# Side-chain changes in a minibinder for XPD

The target is the helicase ATP-binding domain of Chinese hamster (Cricetulus griseus) XPD, a subunit of the transcription and DNA repair factor IIH. The site comprises its N-terminal strand, the following tyrosine-rich loop and an adjoining helix.

Target sequence: GLLVYFPYDYIYPEQFSYMLELKRTLDAKGHGVLEMPSGTGKTVSLLALIVAYQRAFPLEVTKLIYCSRTVPEIEKVIEELRKLLSFYEQQEGEKLPFLGLALSSRKNLCIHPEVTPLRFGKDVDGKCHSLTASYVRAQYQQDASLPHCRFYEEFDAHGRQVPLPAGIYNLDDLKALGQRQGWCPYFLARYSILHANVVVYSYHYLLDPKIADLVSKELARKAVVVFDEAHNIDNVCIDSMSVNLTRRTLDRCQSNLDTLQKTVLRIKETDEQRLRD

Starting binder, 94 residues: SDAAQDAYLARLSSRGGSGSSRIEILDFDDEEEQRAFYRLLRAARELEVPLGDIEDLQDARDAIRAFVRADDGDDLSLRERRAFLQDAIDRYRR

All structures and outcomes here are computed rather than measured, so read every effect on binding as a prediction. Each mutant is made from, and compared with, the best design so far, called the incumbent. All changes are to the binder.

## p.Leu9Tyr and p.Phe28Ala

Which way does predicted binding move with p.Leu9Tyr and p.Phe28Ala? Sharply downward, and the starting design remains the incumbent.

Leu9, in the binder's first helix, rests against target Tyr8 and Val44, while binder loop residue Phe28 meets target Phe16. The mutant cannot be placed reliably, so its contacts are unknown. Tyrosine may crowd one patch and alanine may leave the other uncovered, but their effects cannot be separated.

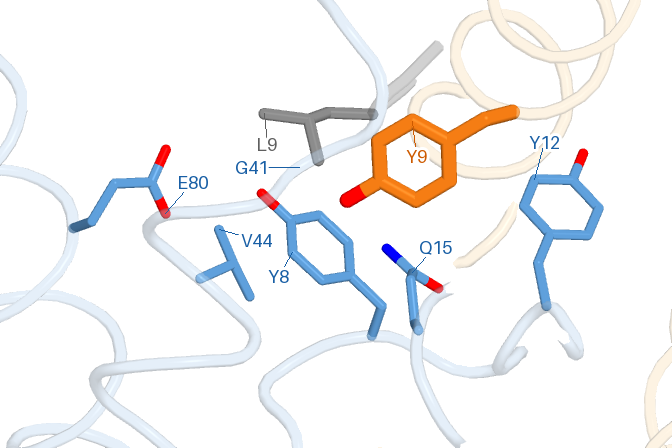
The p.Leu9Tyr change is laid onto the earlier pose near target Tyr8 and Val44, with the old side chain gray, the new one orange and target residues blue. Only one of the repeated predictions is pictured each time, with dashes for its possible hydrogen bonds; the text follows the consensus of the predictions, so the two can differ.

## p.Leu26Arg

Does p.Leu26Arg bring a gain, a loss or neither? A large predicted gain, and this mutant becomes the incumbent.

Leucine and arginine alike only graze target Gly1, Phe16 and Leu20 from this binder loop. Elsewhere, binder Asp6 gains a salt bridge to target Lys76, and binder Ser21 and Phe28 reach target Phe87 and Leu20, respectively. Some hydrogen bonds to target Asp9 and Tyr10 disappear. Arginine may suit the watery rim of the interface better than leucine, though its own contacts do not explain the gain.

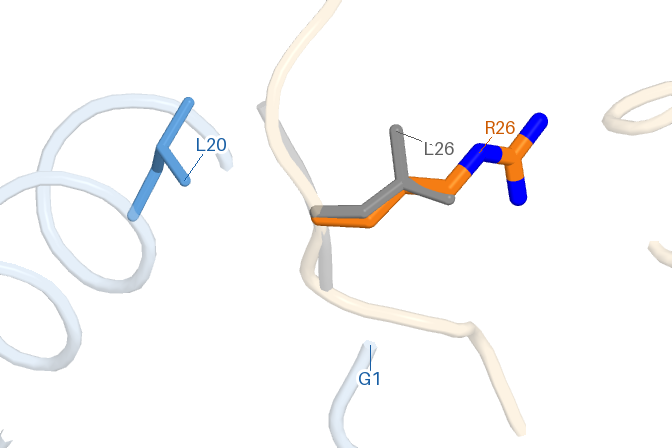
The p.Leu26Arg change is shown with target Gly1 and Leu20.

## p.Asp2Asn

Does p.Asp2Asn reduce affinity for the target? No, predicted affinity seems to increase, and the change is carried forward.

Asp2, in the binder's first helix, forms a salt bridge with target Lys76 but also lies near the negative target Glu73. Neutral asparagine only brushes both. Relief from like-charge repulsion plausibly outweighs the lost salt bridge.

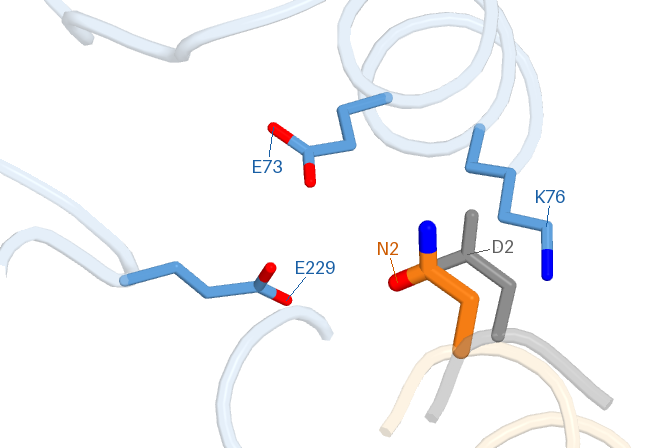
The p.Asp2Asn change is shown with target Glu73, Lys76 and Glu229.

## p.Ala4Ser

Would p.Ala4Ser make a stronger or weaker binder? Neither: predicted binding is comparable, and the incumbent stays.

Ala4, in the binder's first helix, just skims target Gly39, and serine makes no lasting contact. The added hydroxyl apparently finds no partner on the target.

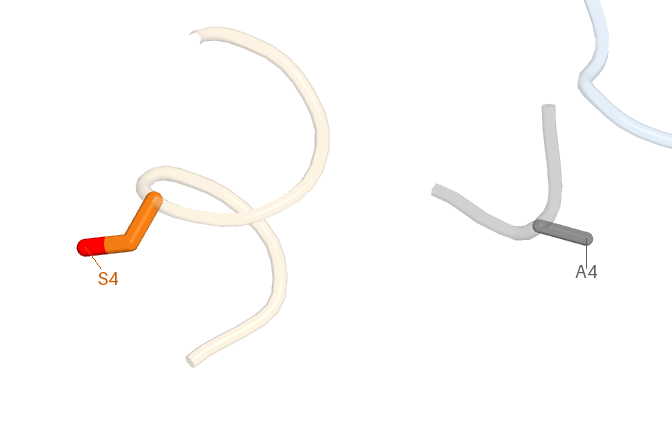
The p.Ala4Ser change is shown with the old binder laid onto the new pose and no target residue close enough to draw.

## p.Pro50Leu

In which direction does p.Pro50Leu take binding? Steeply downward in the prediction, so proline is retained.

Binder Pro50 lies against target Asp9, and its loop neighbor Leu51 forms a backbone hydrogen bond with that same residue. No dependable pose emerges for the mutant. Proline's ring restricts the backbone, so it may hold this loop in a shape that fits the target.

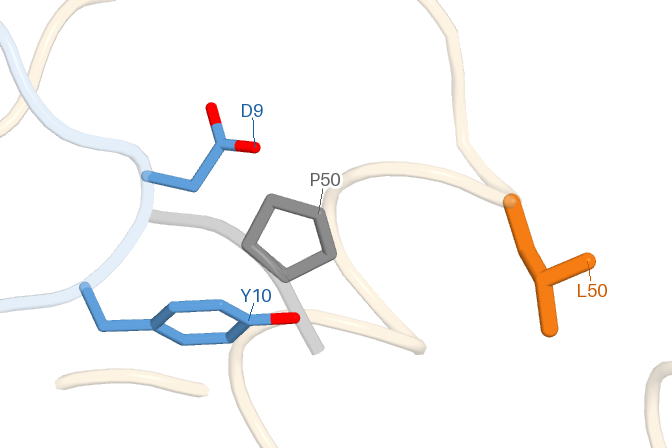
The p.Pro50Leu change is laid onto the earlier pose beside target Asp9 and Tyr10.

## p.Tyr8Asn and p.Arg42His

Is anything gained or lost with p.Tyr8Asn and p.Arg42His? The prediction is a loss, and neither change is kept.

Tyr8, in the binder's first helix, nestles among target Tyr12, Gln15 and Gly39 through Gly41, hydrogen bonding to Gln15 and the Thr40 backbone. Asparagine keeps none of this. In the binder's second helix, His42 still meets target Pro13 but lacks arginine's salt bridge to target Glu14. Binder Leu51 also loses target Ile11. Either shorter side chain could account for the decline.

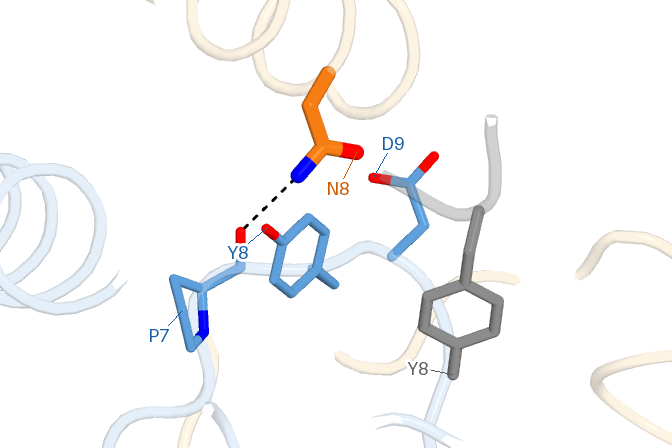
The p.Tyr8Asn change is shown near target Pro7, Tyr8 and Asp9, with the old binder laid onto the new pose.

## p.Leu41Phe

Does p.Leu41Phe lower affinity? Yes, computed affinity seems to fall greatly, and the incumbent stands.

From the binder's second helix, both side chains contact target Ile11, Pro13 and Phe16. However, binder Ile23 and Leu51 lose their hold on target Ile11, while binder Gln5 picks up target Gly41. In this setting, the larger ring may disturb its neighbors' hydrophobic fit.

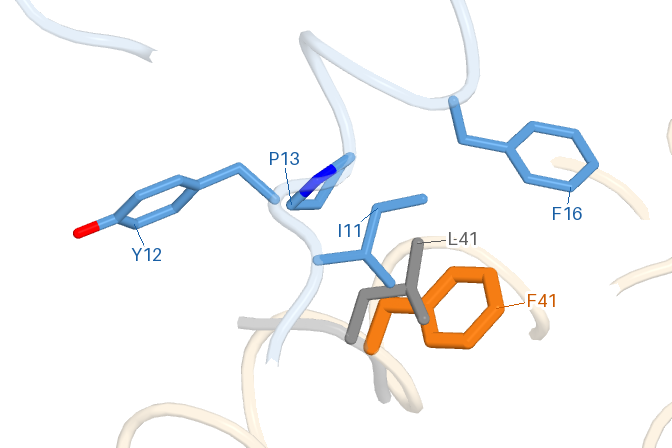
The p.Leu41Phe change is shown with target Ile11, Tyr12, Pro13 and Phe16.

## p.Arg45Ala and p.Arg79Glu

With p.Arg45Ala and p.Arg79Glu, is the binder stronger or weaker? It is predicted to be stronger, and both changes join the incumbent.

Arg45, in the binder's second helix, lies against target Tyr10 and Tyr12 and hydrogen bonds to the latter. Alanine touches both without that bond. Position 79, in the binder's fourth helix, has no persistent target contact before or after.

The pose shifts: binder Tyr8 now meets and hydrogen bonds to target Glu14, binder Gly16 gains a backbone bond with target Asp9, and binder Leu41 leaves target Ile11. A smaller residue may let the binder resettle, and the charge reversal may act indirectly, but neither change can be credited alone.

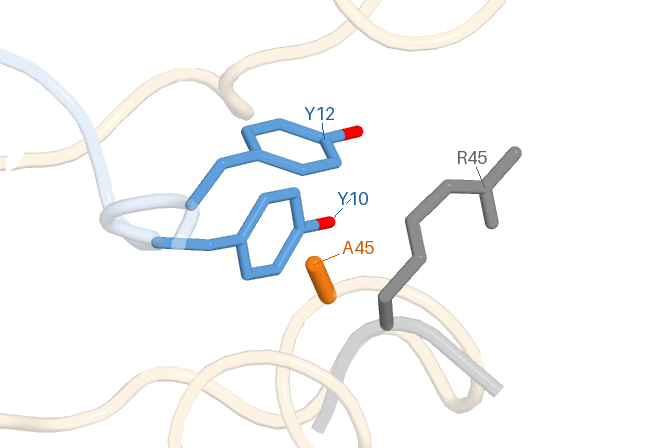
The p.Arg45Ala change is shown beside target Tyr10 and Tyr12, with the old binder laid onto the new pose.

## p.Leu51Arg

Which way does binding go with p.Leu51Arg? Downward: it is predicted to deteriorate markedly, so leucine stays.

Binder loop residue Leu51 covers target Tyr10 and Ile11. Arginine keeps the Ile11 contact and the backbone bond to target Asp9, and adds hydrogen bonds to the target backbone at Phe6 and Tyr8, but gives up Tyr10. The binder repositions, and its Tyr8 loses target Glu14. The new bonds probably cannot repay the cost of bringing a charge into a nonpolar patch.

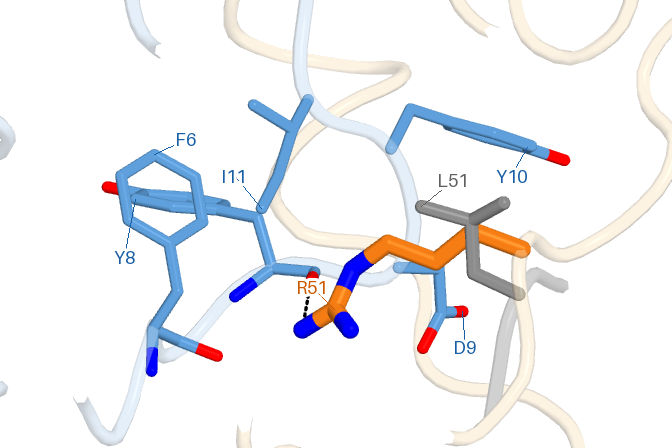
The p.Leu51Arg change is shown with target Phe6, Tyr8, Asp9, Tyr10 and Ile11.

## p.Leu41Phe and p.Glu55Ser

Gain, loss or no change from p.Leu41Phe with p.Glu55Ser? Essentially no change is predicted, and the incumbent stays.

Binder Phe41 contacts target Pro13 and Phe16, as leucine does, while serine at loop position 55 nearly loses glutamate's contact with target Leu3. Among other losses, binder Phe37 leaves target Phe16. This time, binder Ile23 and Leu51 keep target Ile11, and binder Ser21 joins them. That may explain why phenylalanine is now tolerated, whether because of Ser55 or the altered incumbent.

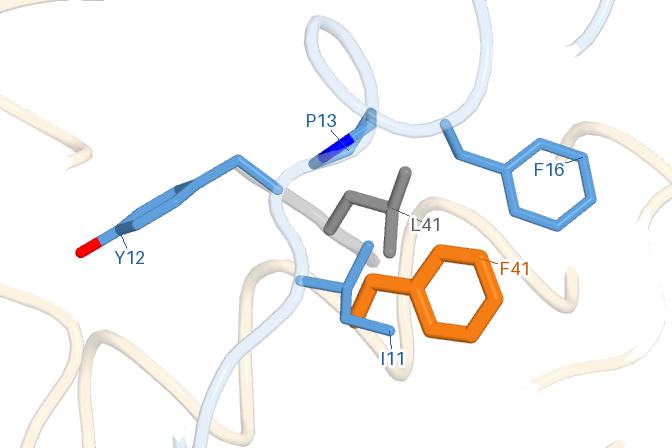
The p.Leu41Phe change in this double mutant is shown with target Ile11, Tyr12, Pro13 and Phe16.

## p.Ser13Tyr and p.Glu24Phe

Do p.Ser13Tyr and p.Glu24Phe reduce affinity? Yes, modelled affinity seems to drop steeply, and both are set aside.

In the binder's first helix, Ser13 grazes target Thr40, whereas tyrosine reaches target Tyr8. In the binder's strand, Phe24 spreads over target Gly1, Leu2 and Leu3 but cannot make glutamate's hydrogen bond to the Gly1 backbone. Binder Tyr8 and Glu55 also lose target Glu14 and Leu3, respectively. The added aromatic contact appears a poor trade for these interactions, although either change could be responsible.

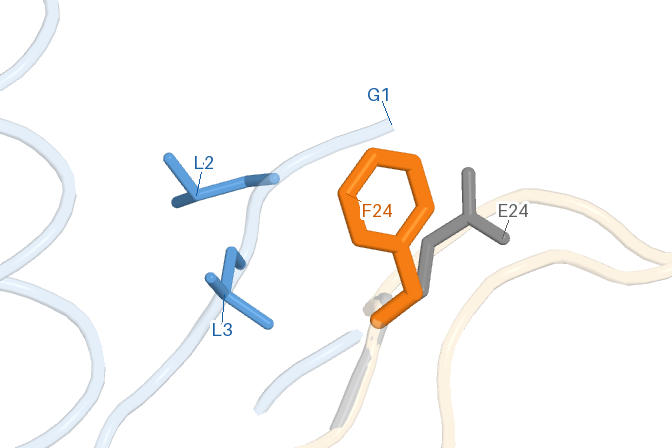
The p.Glu24Phe change is shown with target Gly1, Leu2 and Leu3.

## p.Arg22His and p.Val49Met

Would you expect a stronger or weaker binder from p.Arg22His and p.Val49Met? Neither: the prediction is much as before, and the incumbent holds.

In the binder's strand, His22 preserves arginine's contacts with target Leu3 and Tyr5 and adds Val4. Binder loop residue 49 only skims target Tyr10, plus Asp9 as methionine. Hydrogen bonds to target Glu14 and Asp9 are lost elsewhere, so small gains and losses may cancel.

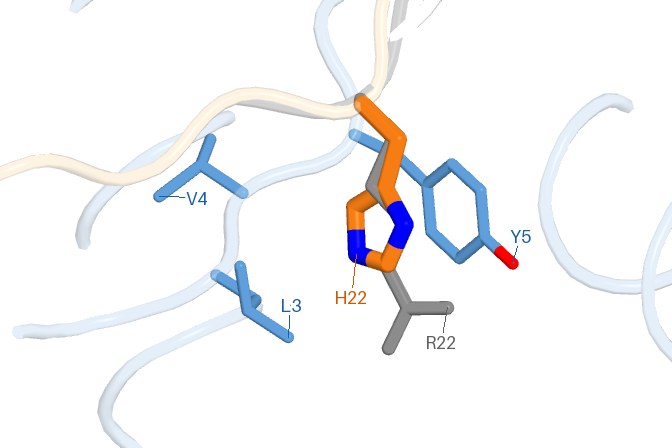
The p.Arg22His change is shown with target Leu3, Val4 and Tyr5.

## p.Leu12Val

In which direction does p.Leu12Val shift binding? No clear shift is predicted, and leucine is retained.

Leu12, in the binder's first helix, touches target Tyr12 and Glu14. The shorter valine reaches only Tyr12, suggesting that nonpolar contact with this tyrosine is enough.

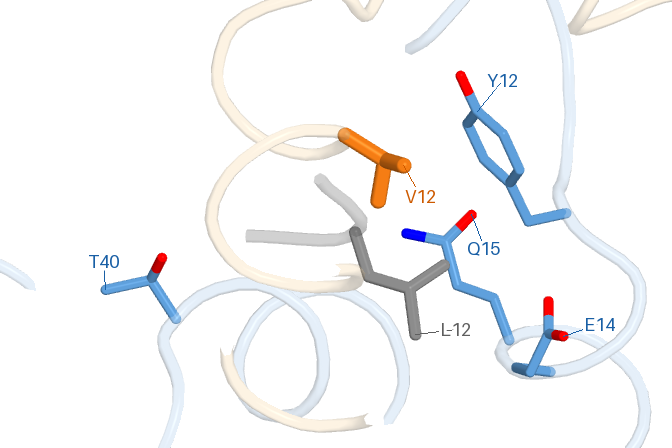
The p.Leu12Val change is shown with target Tyr12, Glu14, Gln15 and Thr40.

## p.Ser20Gln and p.Glu55Leu

Do p.Ser20Gln and p.Glu55Leu bring a gain or a loss? Predicted binding stays about level, and neither is adopted.

Both sit in binder loops. Ser20 touches target Pro7 and Phe87 and bonds through its backbone to target Asp9, while binder Glu55 meets target Leu3. Neither replacement keeps a steady contact. As the pose moves, the binder loses contacts with target Glu14 and Tyr12 but gains others with Gln91, Val4 and Ile11, which may compensate.

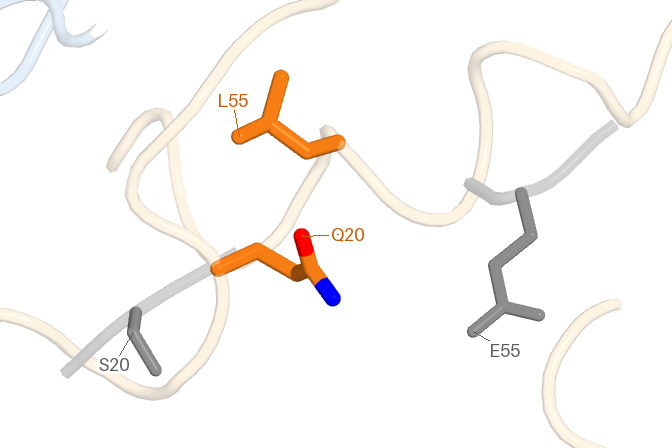
The p.Ser20Gln and p.Glu55Leu changes are shown with the old binder laid onto the new pose and no target residue close enough to draw.

## The resulting design

The best design carries p.Asp2Asn, p.Leu26Arg, p.Arg45Ala and p.Arg79Glu. It is predicted to bind far better than the start, and its interface is modelled with confidence.

Final sequence: SNAAQDAYLARLSSRGGSGSSRIEIRDFDDEEEQRAFYRLLRAAAELEVPLGDIEDLQDARDAIRAFVRADDGDDLSLEERRAFLQDAIDRYRR

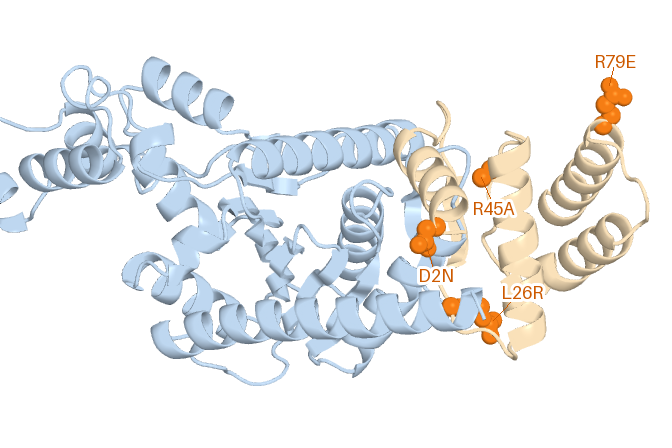
The whole final complex shows the target in pale blue and the binder in pale orange, with side chains that differ from the start as orange spheres.

## What this target wants from a binder

The predictions favor a binder strand, Ser21 through Ile25, paired with the target's N-terminal strand. Beside it, nonpolar and aromatic binder residues Ile23, Ile25, Phe28, Phe37, Tyr38 and Leu41 surround target Phe16. At target Asp9 through Ile11, they favor the binder's rigid Pro50 and hydrophobic Leu51.

Around this core, the favored design has salt bridges from binder Asp27 and Arg42 to target Arg24 and Glu14, respectively, and hydrogen bonds from binder Tyr8 and Glu24, though none of these residues is tested alone. The predictions also prefer neutral asparagine at binder position 2, arginine at 26, and a small Ala45 together with Glu79.

They argue against leucine at binder position 50, arginine at 51, paired aromatics at 13 and 24, and tyrosine at 9 combined with alanine at 28. They also disfavor shortening binder residues 8 and 42 together, and extra bulk at 41 where it costs neighboring side chains their contact with target Ile11.